Target, a bacterial DUF7417 domain-containing protein (possibly a single domain of it): MNQKEIGDLIDSVIDYEMGEMPADKVTPFFQQLIDSGLAWSLQGFYGRHARSLIDSGLCHMDQGRRPNLSGS

Starting nanobody (VHH, 118 residues, numbered sequentially rather than by an antibody scheme): QVQLVESGGGLVQPGGSLRLSCVASGFTDSDGPQNWFRQAPGKEREFVAGVLRVLGMPYYADSVKGRFTVSRDDAKNTVYLQMNSLKPEDTGVYYCKRPDIPRGTALWGQGTQVTVSS

The site on the target took in a helical stretch (V13, I14, Y16, E17, M18), the loop from G19 to P22, and helical A23, V26 and T27. It extended to loop residues L42, Q43 and L58 and to helical G44, F45, R48, H49 and L53.

Structures and outcomes were all computed, not measured, with each mutant judged by how its predicted interface scored. Mutations always refer to the binder, and the parent is the best design at the time. The first parent, the starting nanobody, had no reliably predicted position on the target.

D31K/G32Y/R53E scored below the parent. It reversed a charge in each of CDR1 and CDR2 and put an aromatic ring in place of a flexible glycine. Neither design docked convincingly, so contacts could not explain the drop.

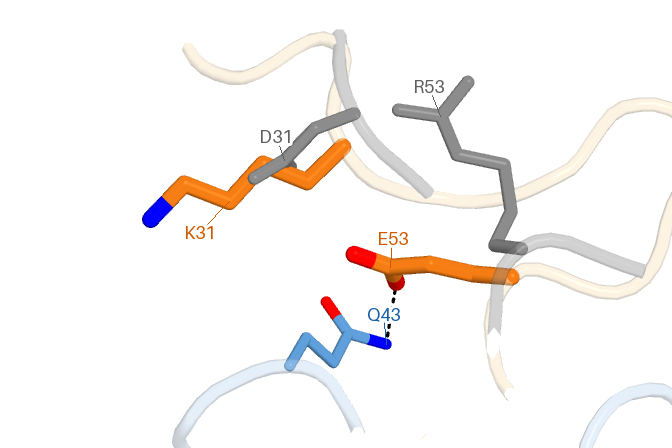
R53E and D31K with target Q43, the old binder laid onto the new pose; old side chains are gray, new ones orange and target residues blue. Dashes in these pictures mark polar contacts in a single prediction; a bond that most other predictions lack is treated as absent in the text.

D29W/D31K/D100F/I101Y also came in below the parent. Acidic residues were removed from CDR1 and CDR3, and large aromatics were added to both loops. The extra ring surface did not produce a credible pose.

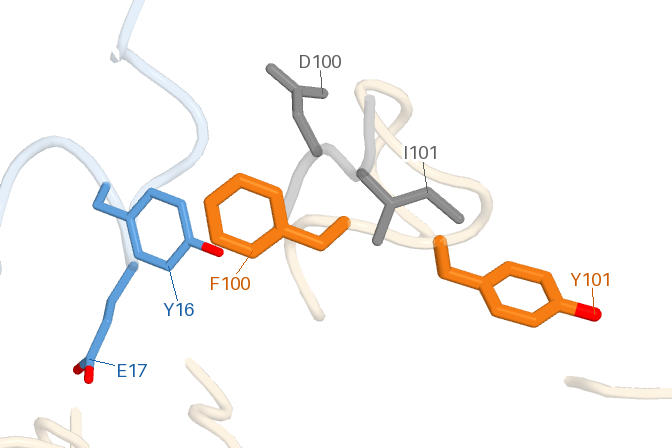
I101Y and D100F with target Y16 and E17, the old binder laid onto the new pose.

D31N/G50P/I101V scored lower than the parent. The changes neutralized a CDR1 charge, restricted the CDR2 backbone and shortened a CDR3 side chain, but the binder's placement remained uncertain.

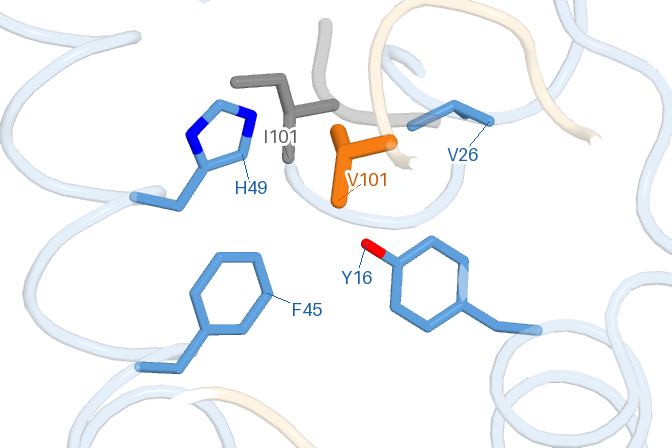
I101V with target Y16, V26, F45 and H49.

For D29S/P99A/P102Y, the score fell below the parent's. Besides removing a CDR1 acid, it replaced both CDR3 prolines, which would be expected to loosen that loop. There were no dependable contacts to interpret.

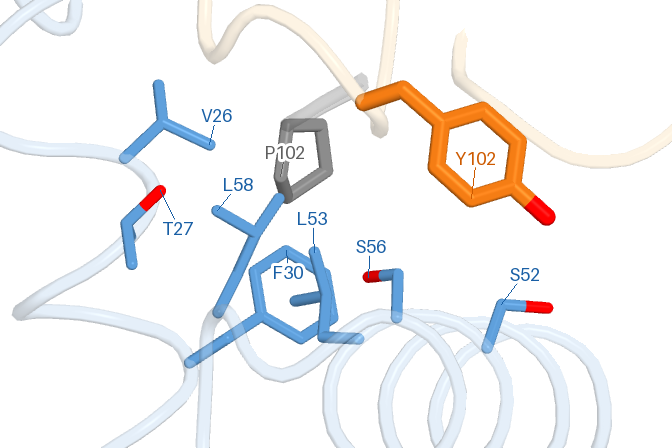
P102Y with target V26, T27, F30, S52, L53, S56 and L58.

P33I/V54T/Y59S scored beneath the parent. It exchanged a CDR1 proline for a branched hydrophobe and made two CDR2 positions more polar. Again, no binding mode could be trusted.

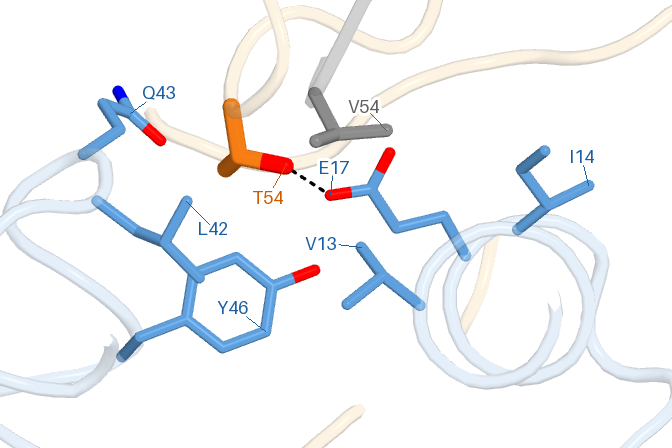
V54T with target V13, I14, E17, L42, Q43 and Y46.

D29S/D31A/P99L/P102A landed below the parent. Stripping two acids from CDR1 and the prolines from CDR3 left the docking unresolved, and the starting sequence stayed as parent.

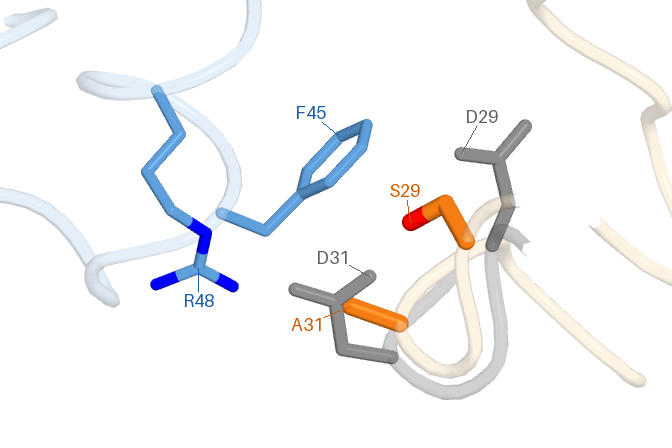
D31A and D29S with target F45 and R48, the old binder laid onto the new pose.

R53L/P99Y/G104L/A106W scored far above the parent, and a defined interface appeared. In CDR3, the new Y99 lay against target Y16, A23 and V26 and hydrogen-bonded to the backbone of A23. Binder W106 covered target Y16, G19 and A23 and hydrogen-bonded to the backbone of M21, while binder L104 reached target L58. In CDR2, the new L53 rested on target E17 and F45, with a backbone hydrogen bond to E17.

Tyrosine and tryptophan combine a broad ring with a hydrogen-bond donor, which plausibly suited this patch of nonpolar side chains and accessible backbone. No mutation was tested alone, so the gain belonged to the set. All four were carried forward.

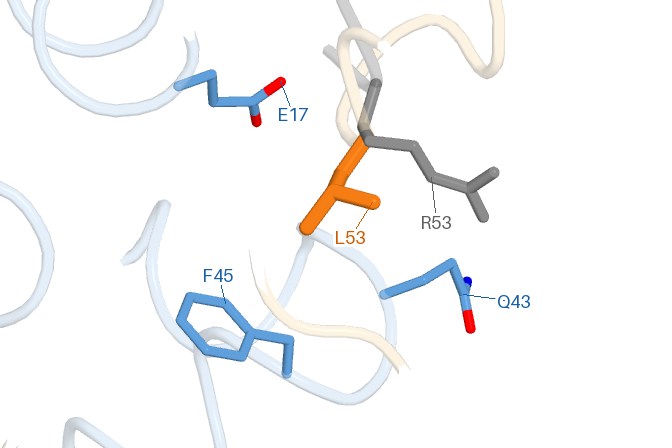
R53L with target E17, Q43 and F45.

L53R/T105V/W106Y scored above the parent. The restored CDR2 arginine kept the backbone bond to target E17 and the contact with F45, added a backbone bond to Q43, and leaned on Q43 in place of E17. In CDR3, Y106 gave up target Y16 but lay against M21 and still bonded to its backbone. Position 105 went from grazing target A23 to making no lasting contact.

CDR1 adjusted too: binder D31 took over from D29 against target F45, and binder N35 gained a hydrogen bond to the backbone of target M18. The added polar contacts may have accounted for the rise. This mutant became the parent.

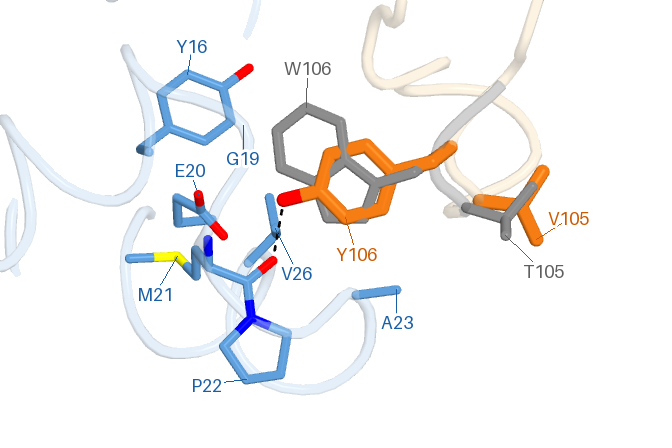
W106Y and T105V with target Y16, G19, E20, M21, P22, A23 and V26.

D29G/L52I/Y59I/Y106A dropped far below the parent. In CDR1, glycine lost the hydrogen bond and packing that D29 had made with target H49. In CDR3, alanine only brushed target A23, where the tyrosine had covered G19, M21 and A23. Binder Y99 shifted toward the vacated surface, trading its bond to the backbone of target A23 for one to M21.

The CDR2 changes looked milder, as position 52 moved from target I14 to E17 and M18, and position 59 stayed on M18. The truncations at 29 and 106 were therefore the likelier causes.

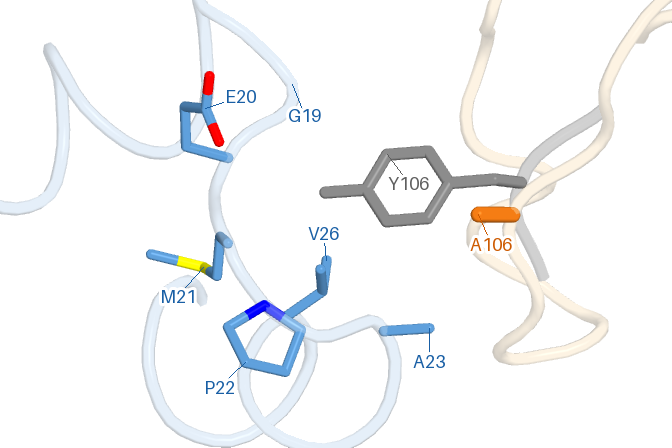
Y106A with target G19, E20, M21, P22, A23 and V26.

P33F/L52Y/R53Q/Y59F scored far below the parent, and the pose was no longer reliable. Binder P33 had been tucked against target Y16, E17 and F45, and binder R53 against Q43 and F45. Binder L52 and Y59 had touched target I14 and M18, respectively. Bulky rings at 33 and 52 may have crowded the interface, though without a pose this remained a guess.

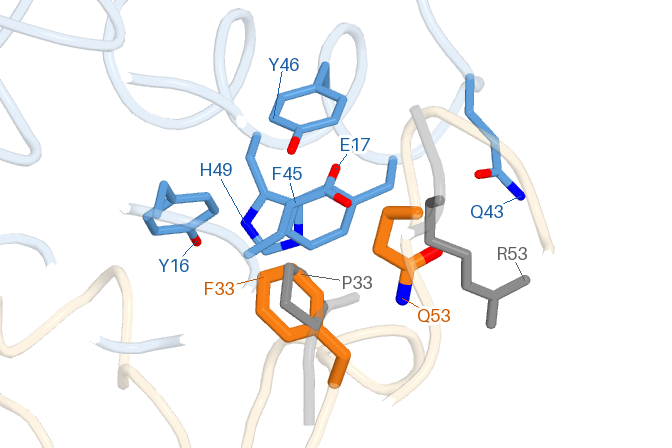
R53Q and P33F with target Y16, E17, Q43, F45, Y46 and H49.

With D29G/R53S/L104E, the score was far lower than the parent's. Glycine at 29 again let go of target H49. Serine at 53 preserved the backbone bonds to target E17 and Q43 and still touched F45, but no longer packed against Q43. Glutamate at 104 stayed beside target L58, placing a charge next to a nonpolar side chain. Any of these could have contributed, although D29G had now featured in two large drops.

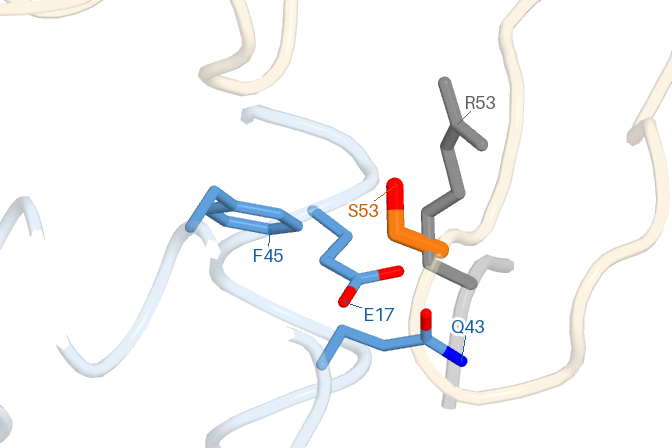
R53S with target E17, Q43 and F45.

G32E/I101P/Y106W came out above the parent. Where the CDR1 glycine had only skimmed target F45, glutamate lay against both Y16 and F45 and hydrogen-bonded to Y16. In CDR3, tryptophan retained the bond to the backbone of target M21 and spread over Y16, G19, A23 and V26. Proline at 101 kept target H49 but lost target L53.

Nearby, binder D29 formed a salt bridge with target R48 and packed on F45 instead of H49, and binder D31 gained a bond to the F45 backbone. These gains apparently outweighed the loss of binder P33's contact with target Y16 and of binder Y99's bond to target A23. All three mutations passed into the new parent.

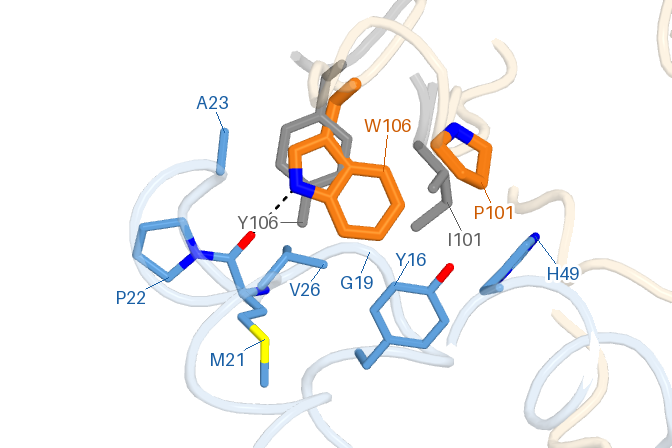
Y106W and I101P with target Y16, G19, M21, P22, A23, V26 and H49.

D29V/D31F/L104R fell far below the parent. Both CDR1 aspartates had formed salt bridges with target R48, with D29 also bonded to target H49 and D31 to the backbone of target F45. Valine made no stable contact, and phenylalanine kept only the packing on F45. Arginine at 104 met target L58, which the leucine by then touched only lightly.

Binder F37 also lost target E20, and binder R53 lost its packing on target E17 and F45. The simplest reading was that hydrophobic side chains could not replace the charge pairing around target R48.

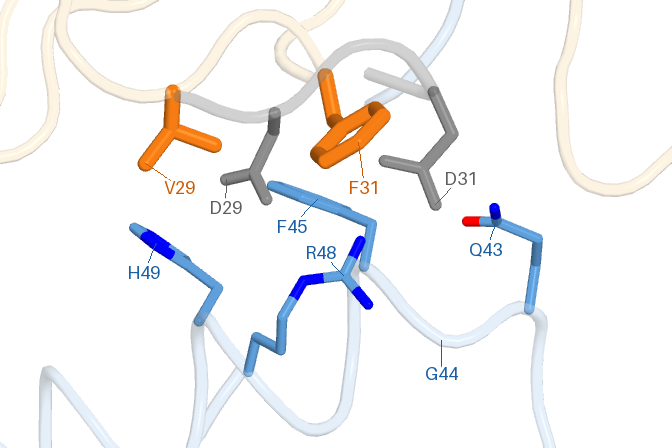
D31F and D29V with target Q43, G44, F45, R48 and H49.

D29R/N35K/R53L scored well below the parent, a large drop. Arginine at 29 put a positive charge close to target R48, turning an attraction into a likely repulsion. Lysine at 35 touched more of the target, from E17 to G19, but lost the asparagine's bond to the M18 backbone. Binder D31 lost its bond to target F45, and binder P33 came away from target E17 and F45.

Leucine at 53 reproduced the arginine's contacts and had been present in an earlier parent, so suspicion fell mainly on the CDR1 changes.

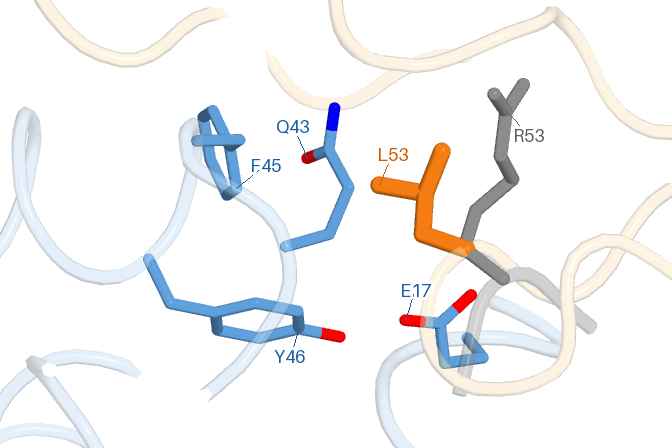
R53L with target E17, Q43, F45 and Y46.

E32Y/G56N/W106E scored far beneath the parent and had no trustworthy pose. It replaced both binder residues, E32 and W106, that had flanked target Y16 while hydrogen-bonding to the target. Glutamate at 106 could offer neither a ring nor a side-chain donor for the backbone of target M21, and it may have been disfavored near acidic target E20. Binder G56, in CDR2, had made no regular contact, so its role was unclear.

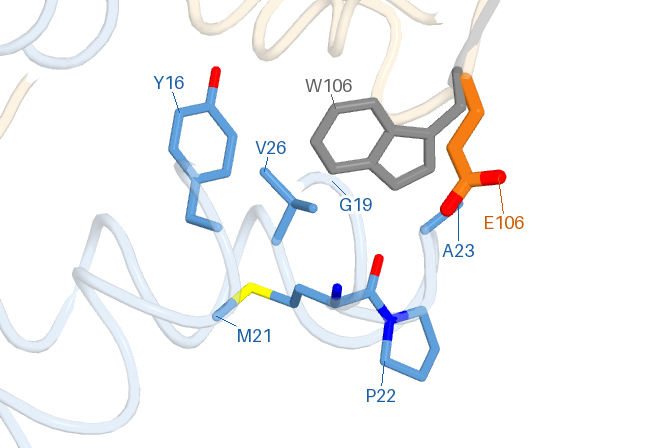
W106E with target Y16, G19, M21, P22, A23 and V26, the mutant laid onto the parent's pose.

T28P/E32G/W106Y scored below the parent. Position 28 in CDR1 stayed clear of the target with either residue. Glycine at 32 lost target Y16 and only grazed F45. Tyrosine at 106 kept the bond to target M21 but no longer reached Y16 or V26. Binder P33 regained target Y16, while binder D31 lost its bond to the backbone of target F45 and binder K97 its packing on target G19. The result supported E32 and W106 as a pair without separating them.

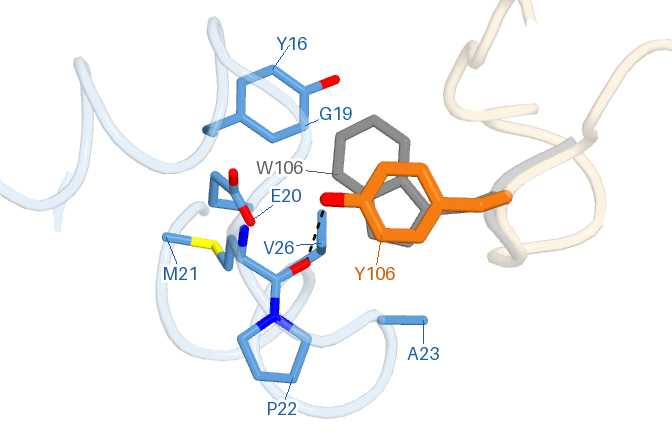
W106Y with target Y16, G19, E20, M21, P22, A23 and V26.

T28P/E32A/Y99F/W106Y scored far below the parent. Positions 28 and 106 behaved as in the previous mutant, and binder K97 again lost its packing on target G19. Alanine at 32 touched target F45 but not Y16. Phenylalanine at 99 kept target Y16 and V26 and added A23.

The larger drop pointed to the missing hydroxyl at 99 or to alanine rather than glycine at 32. The contacts did not settle this, since the parent's Y99 made no steady hydrogen bond to the target.

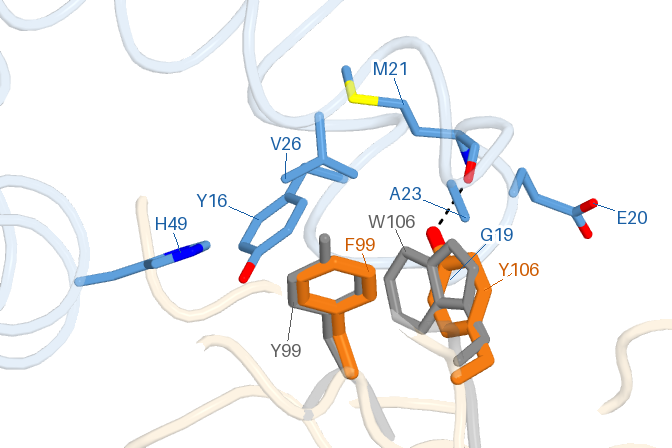
W106Y and Y99F with target Y16, G19, E20, M21, A23, V26 and H49.

The best design overall was the parent produced by G32E/I101P/Y106W. It differed from the start by G32E/P99Y/I101P/G104L/T105V/A106W, scored far above it, and had a confidently predicted interface.

Final sequence: QVQLVESGGGLVQPGGSLRLSCVASGFTDSDEPQNWFRQAPGKEREFVAGVLRVLGMPYYADSVKGRFTVSRDDAKNTVYLQMNSLKPEDTGVYYCKRYDPPRLVWLWGQGTQVTVSS

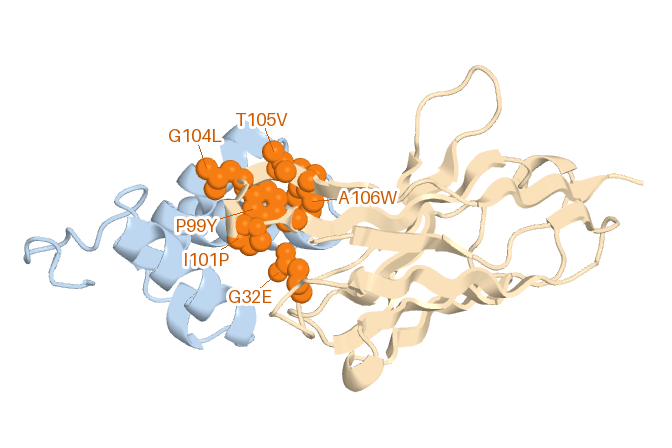
The whole final complex, with the target pale blue, the binder pale orange and side chains that differ from the start as orange spheres.

For this target, the predictions favored aromatic CDR3 side chains over the patch formed by target Y16, G19, A23 and V26. That meant tyrosine at binder 99 and a ring able to donate a hydrogen bond to the backbone of target M21 at binder 106, with tryptophan in the best design and tyrosine also workable. They favored an acidic CDR1, with D29 and D31 pairing with target R48 and E32 bonding to target Y16, all gathered around target F45.

Compact binder P33 and N35 fitted along target E17 and M18, and the CDR2 backbone at 53 and 54 bonded to target E17, with arginine or leucine at 53 resting on target F45. Binder F47 and Y59 on target M18, F37 and K97 at target G19, and P101 on target H49 completed the modelled interface.

The changes to avoid, each inferred from combined mutations, were removing or reversing the charges facing target R48, placing a small or acidic residue at binder 106, and adding bulky rings at binder 32, 33 or 52. Lysine at binder 35, phenylalanine at 99 and a charge at 104 also appeared only in mutants with much poorer predicted interfaces.